Substitutions in a nanobody against phosphoglycerate mutase

The target was phosphoglycerate mutase from Schleiferilactobacillus.

Target sequence: MDIYLMRHGETRANRDNIIQGDSNAPWAQLTAAGRAQAASARERLAALAPTQIFCSPLDRTQETLQLAVGNVPVTFDTRMREINYGCFQGRTQTWVKMLYPEWWHEAAGNVRAGYESFAGGESFTAVTQRAMAFLRSIPEQPGPVLVVTHGYVIRSAVAGILGVPETGTLREPPNVSLTKISRDCDNFAVWYYGR

Starting nanobody, numbered sequentially along the chain: QVQLQESGGGLVQAGGSLRLTCALSERTISLYSLGWFRQPPGKEREFVASLQPRGGITHYTDSVKGRFTISRDNAENTLYLQMNSLKTEDTAVYYCAALDEEPGEIGEDSAYWGQGTQVTVSS

The two are predicted to dock like this:
């Protein structure tokens, strides 16, 4: 069964390097460019012809889905929501780097594992666990699956499939990119990332 | 509004030293968290060092610990980066930054940036 993970369109937070997490605040909403990106994906997603569609319940993923595929049957699943970054949510990456550099991972372009002991929020392990539980829960049916979700969730899911202990080695996939995986029973394969 | 100007970059042999200077337009340097960032060729800007406004607490990225020293002179309104034992991987454009100690609105970048100074380390 083929599963396509799509990252939402650009938000102000993406443009301005704000840590948005699971927030629906005004700075976590789609930009005009993000809406255009989502709309431009219509032809590609129509050609994909997904038979099951799942979406994170956050505003930016819902708006991306509506622009990219229109009003279609969709299952919302909270396991596909972005990581909660605790008190770092709403702060710029520069703010974290200058005030709390011990919690910044330059090579990963993200906070370090264990940051939640300081900032609150979700551990990387917790996100991987709920992302993998979701992927295992998808009904096996004919035709491709589309999942509209977030940059860290996509990284976390791919790292989980590859068996990487930390998810900090993958960079964030582009907005409205597709990541293709397949599931056969309990076996997963990664075909491509952020295309 | 704070203006920052870096100087002291240039070409240096591996193992050599350089001292970067960042002049601030304001005489309130002690009110800012101060930092140095660098952008290596073809890479994103990365953190190098920071200096907190009070207490003088410093932080360094692992690759520069023991080789680089961040400091300030409040009377001269100046931030420094002393770079010793330079390596070719230290080649980058170096930027100074000042972050206002009063938090801005959530979702606002309150940091001020300089224009950058090129450091090139030859083997």

Every structure and every effect on binding described here was computed by a predictive model, and none was measured.

The first variant carried G35E+P103Y, in the binder's CDR1 and CDR3. The starting nanobody could not be placed reliably on the target, so neither original residue had contacts to report. Predicted affinity was lower. The variant's placement was also uncertain, leaving the decline unexplained.

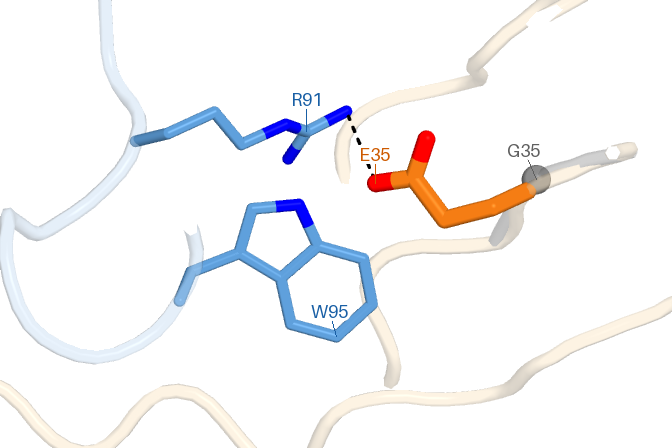
G35E near target R91 and W95, with the old binder laid onto the new pose, the old side chain gray, the new one orange and target residues blue. Each close-up shows one of several predicted models, with close polar atoms joined by dashes; the discussion ignores those that don't recur across predictions.

The starting nanobody therefore remained the parent sequence, the best design so far. It next received L34I+L99D+P103F, in CDR1 and CDR3, again at positions without known partners. This combination was expected to hurt, and no trustworthy interface emerged to show why.

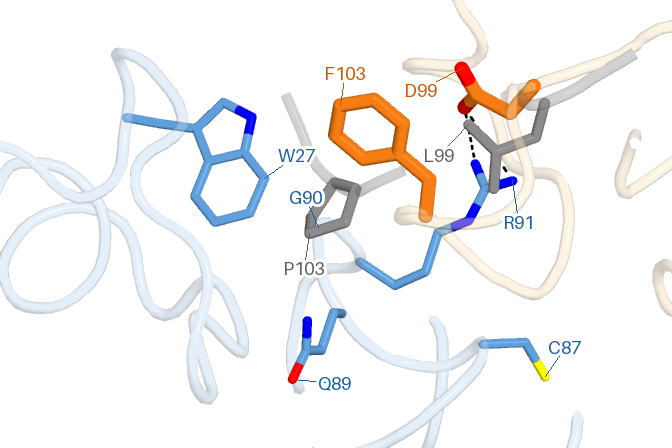
L99D+P103F near target W27, G90 and R91, with the old binder superimposed.

A97Y enlarged a small residue at the base of CDR3, whose contacts were likewise unknown. Predicted affinity fell. The pose stayed unresolved, though a tyrosine may have crowded the foot of the loop.

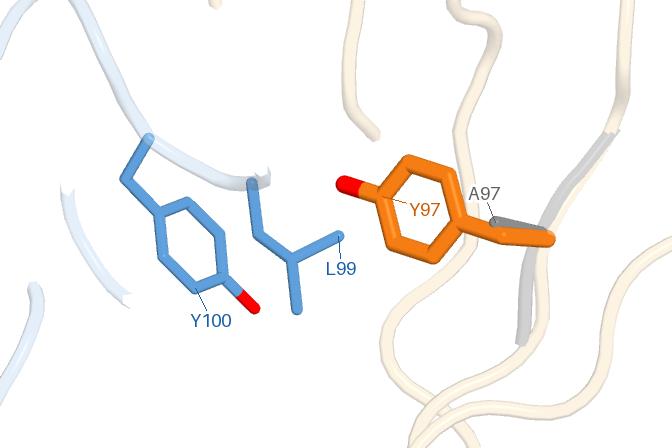
A97Y near target L99 and Y100, with the old binder superimposed.

L99R+I106Q+E108G replaced two hydrophobic residues and an acid in CDR3, none with an established partner. The result was lower predicted affinity. Without a dependable pose, the cause could not be traced.

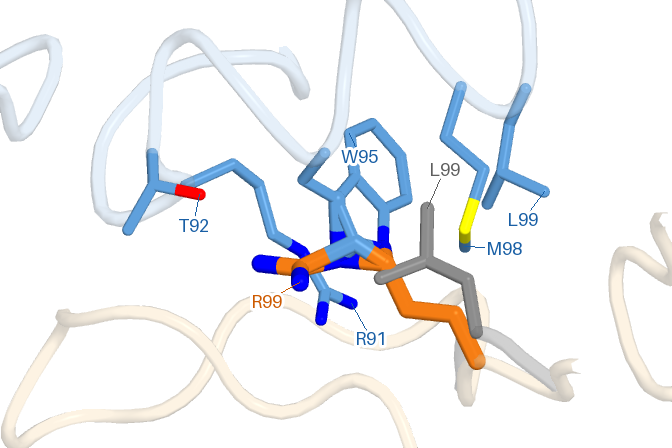
L99R near target W95, M98 and L99, with the old binder superimposed.

S33I+G35Y+G107E added bulk at small residues in CDR1 and CDR3, all with undetermined contacts. It too was expected to hurt, and its placement remained doubtful. Losing glycines can restrict a backbone, but that was only one possible cause.

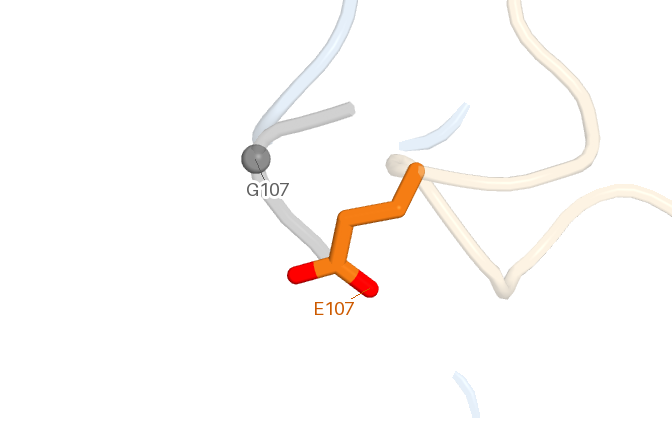
G107E with the old binder superimposed and no target residue close enough to draw.

L99E put a negative charge in place of the CDR3 leucine, whose partners were still unknown. Predicted affinity dropped, again without a credible pose. Aspartate, arginine and glutamate here had now all appeared in poorer variants, suggesting a preference for a hydrophobic residue, although only glutamate was tested alone.

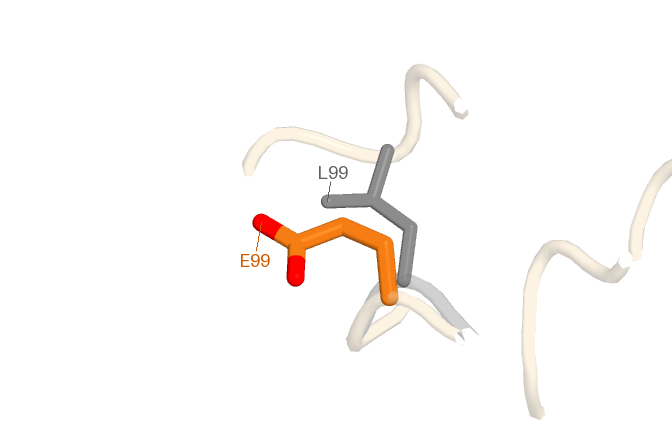
L99E with the old binder superimposed and no target residue close enough to draw.

G35N changed only the CDR1 glycine, which had no assigned contacts. This substitution was expected to hurt, and the pose was still unreliable. Together with the earlier glutamate and tyrosine variants, it hinted that binder position 35 had little room for a larger residue.

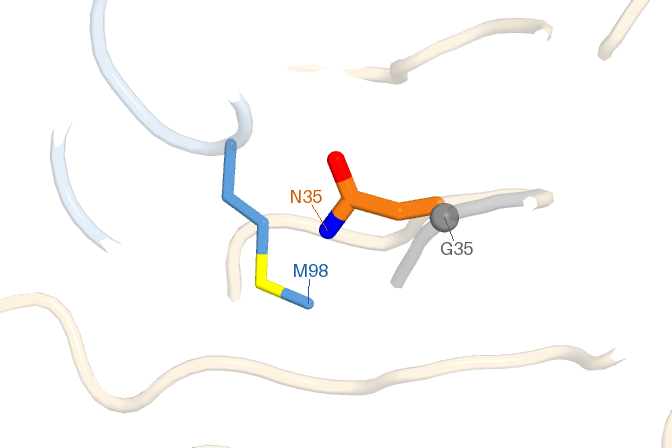
G35N beside target M98.

G104S+I106R+D109E altered a stretch of CDR3 with no defined place on the target. Predicted affinity was essentially unchanged. No convincing interface appeared, and the parent sequence was retained.

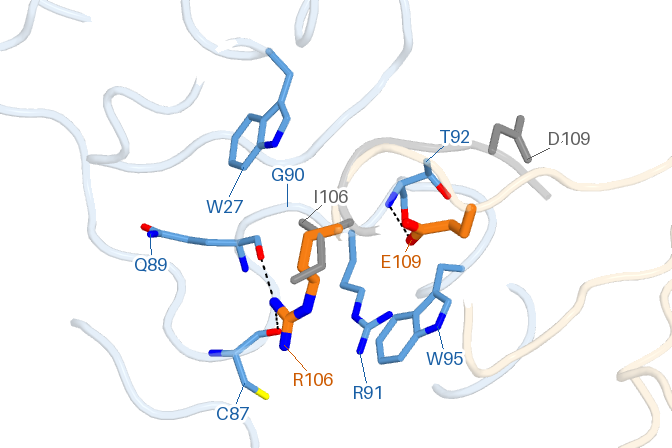
I106R+D109E near target W27, G90, R91 and T92.

In CDR2, Q52E turned a glutamine of unknown contacts into an acid of similar size. Predicted affinity came out lower. The pose was too uncertain to interpret, but the similar shapes pointed to charge, or the loss of a hydrogen bond donor, as the cause.

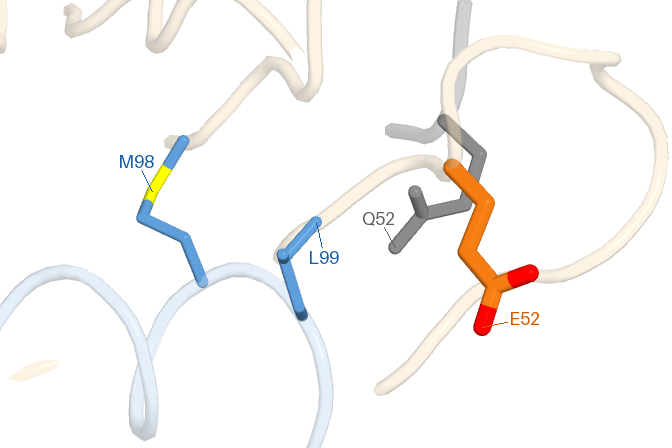
Q52E beside target M98 and L99.

Q52R gave that same unplaced position a longer, positively charged side chain. Predicted affinity was higher, and this variant became the parent sequence. A credible pose now appeared, with binder R52 lying against target L99 and hydrogen bonding to its backbone. Arginine probably supplied the reach and the donor needed for a backbone carbonyl, whereas glutamine was shorter and glutamate could not donate.

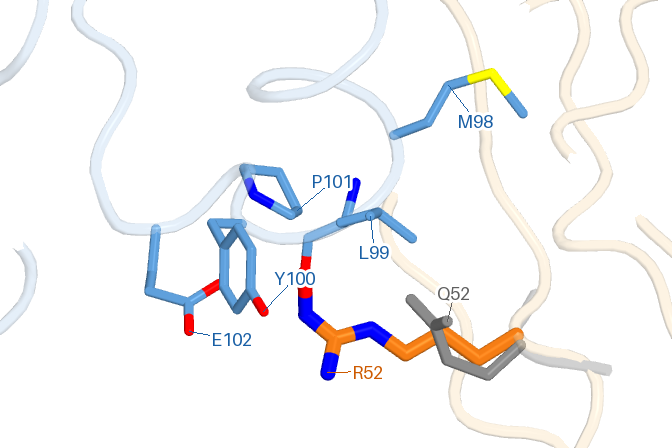
Q52R among target M98, L99, Y100, P101 and E102.

On that background, A111E replaced a CDR3 alanine that only grazed target T94. The substitution was expected to help and was carried forward. Binder E111 packed against target T92 and T94 and hydrogen bonded to both, plausibly because a carboxylate is a good acceptor for threonine hydroxyls. Elsewhere, binder F47 gained packing against target M98, and the backbone of binder E101 bonded to target W95. These gains apparently outweighed losing the R52 hydrogen bond and the packing of binder I106 against target W27 and R91.

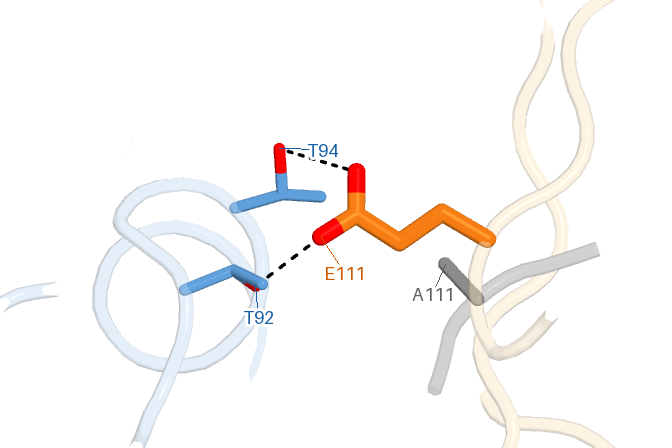
A111E beside target T92 and T94.

Next came S33A+I106P+E108Q. In the parent sequence, S33 in CDR1 brushed target M98 and L99, while in CDR3, I106 rested on target G90 and E108 formed a salt bridge with target R12. Predicted affinity rose, and all three substitutions were kept.

Binder A33 remained a marginal contact, Q108 had no steady partner, and the backbone of P106 hydrogen bonded to target W27. Binder R52 recovered its hydrogen bond, binder L99 packed against target T94, and the backbone of binder G104 bonded to target R91. The recently gained F47 and E101 contacts disappeared, as did packing between binder L99 and target L99. Proline may have shaped the loop for backbone bonding, offsetting the lost salt bridge, but no variant isolated its contribution.

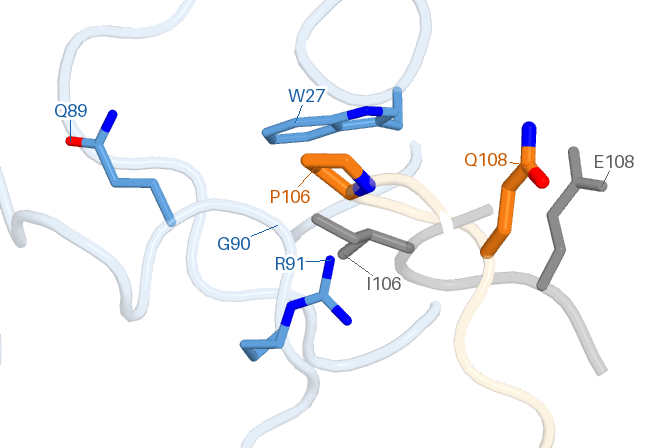
I106P+E108Q near target W27, Q89, G90 and R91, with the old binder superimposed.

L34V+R52P+D100Y changed one residue in each CDR. Binder L34 had skimmed target M98, R52 had packed against and hydrogen bonded to target L99, and D100 had no stable contact. The combination was expected to hurt, so the parent sequence stood. V34 and Y100 engaged the target no more than their predecessors, while P52 scarcely reached target L99.

Binder L99 also lost its packing against target T94 and M98, and binder G104 lost its bond to target R91. New contacts, including a salt bridge from binder E101 to target R91, evidently did not compensate. Removing the arginine was a plausible cause, since proline cannot donate a hydrogen bond, though the other substitutions may have contributed.

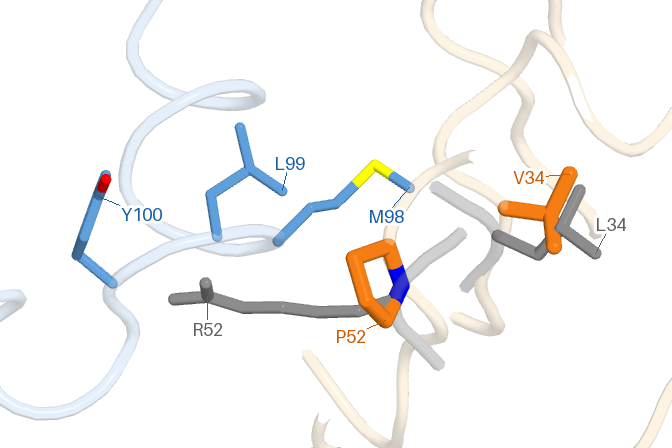
L34V+R52P near target M98, L99 and Y100.

L99F placed an aromatic ring where the binder's CDR3 leucine nestled against target T94, W95 and M98. Predicted affinity was far lower, and the leucine stayed. Phenylalanine touched the same residues, but the salt bridge from binder E44 to target R171 vanished, along with the packing of binder F47 against target K97 and the hydrogen bond from binder E111 to target T94. The larger ring probably shifted the nanobody on the target. Given the earlier charged replacements, this position seemed to need both hydrophobic character and moderate size.

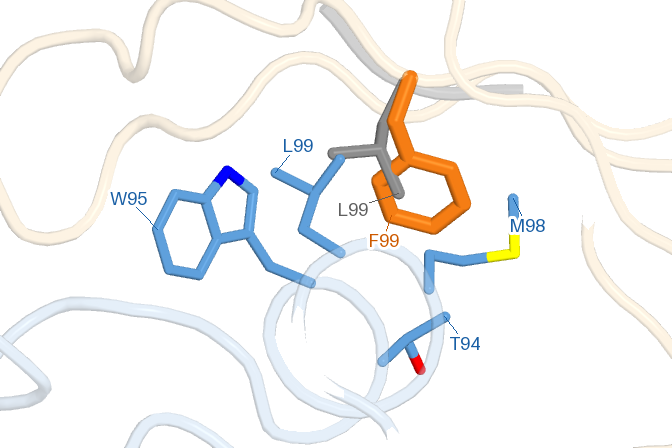
L99F against target T94, W95, M98 and L99.

P53R+R54V changed two CDR2 residues that had no lasting contact with the target. The pair was expected to help and joined the parent sequence. Neither new residue made a steady contact, so direct interactions did not explain the gain. However, binder F47 again met target M98, binder L99 met target L99, and the backbone of binder E101 bonded to target W95. A change in CDR2 shape may have let the neighboring surface settle more closely.

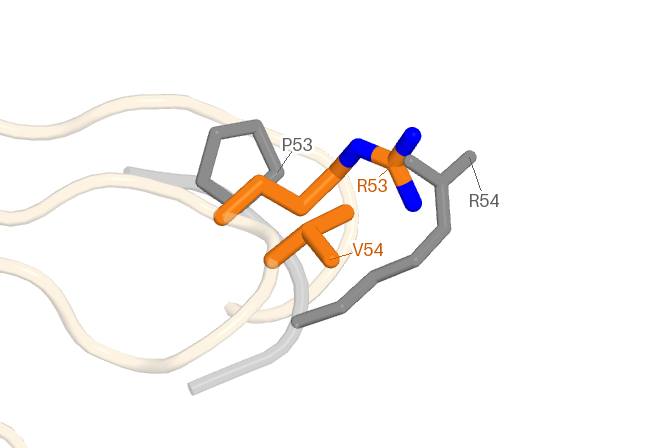
P53R+R54V, with no target residue close enough to draw.

The best design overall thus carried S33A+Q52R+P53R+R54V+I106P+E108Q+A111E. Its predicted affinity was far higher than that of the starting nanobody, and its interface was modelled with confidence.

Final sequence: QVQLQESGGGLVQAGGSLRLTCALSERTISLYALGWFRQPPGKEREFVASLRRVGGITHYTDSVKGRFTISRDNAENTLYLQMNSLKTEDTAVYYCAALDEEPGEPGQDSEYWGQGTQVTVSS

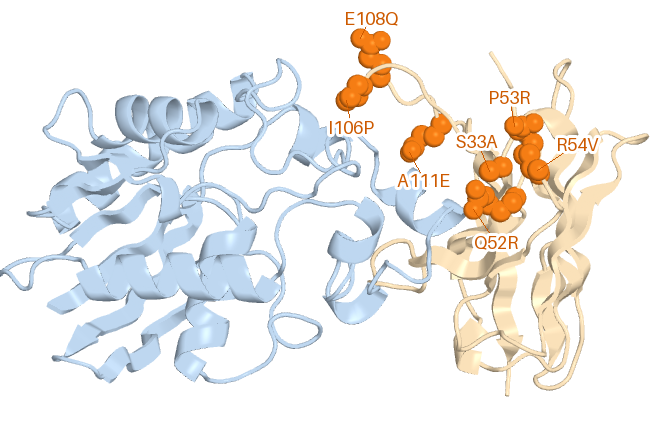
The whole final complex, with the target pale blue, the binder pale orange and side chains that differ from the start as orange spheres.

Taken together, the predictions favored a binder that covered the target's helical patch of T94, W95, K97, M98 and L99 with well-fitted hydrophobic side chains. Binder L99 did this alongside the framework aromatics F37, F47 and W113. Around that patch, the best-supported choices, each tested alone, were arginine at binder position 52, a long donor for the backbone of target L99, and glutamate at 111, an acceptor for target T92 and T94. The binder's acidic E44 and D109 added salt bridges to target R171 and R91, respectively.

The predictions also favored a CDR3 whose backbone could hydrogen bond to target R12, W27, G90, R91 and W95. Proline at binder position 106 was compatible with that arrangement, although it, like the arginine and valine at 53 and 54, was supported only in combination. They argued against a charged residue or phenylalanine at binder position 99, an acid or probably a proline at 52, and larger side chains at 35 and 97.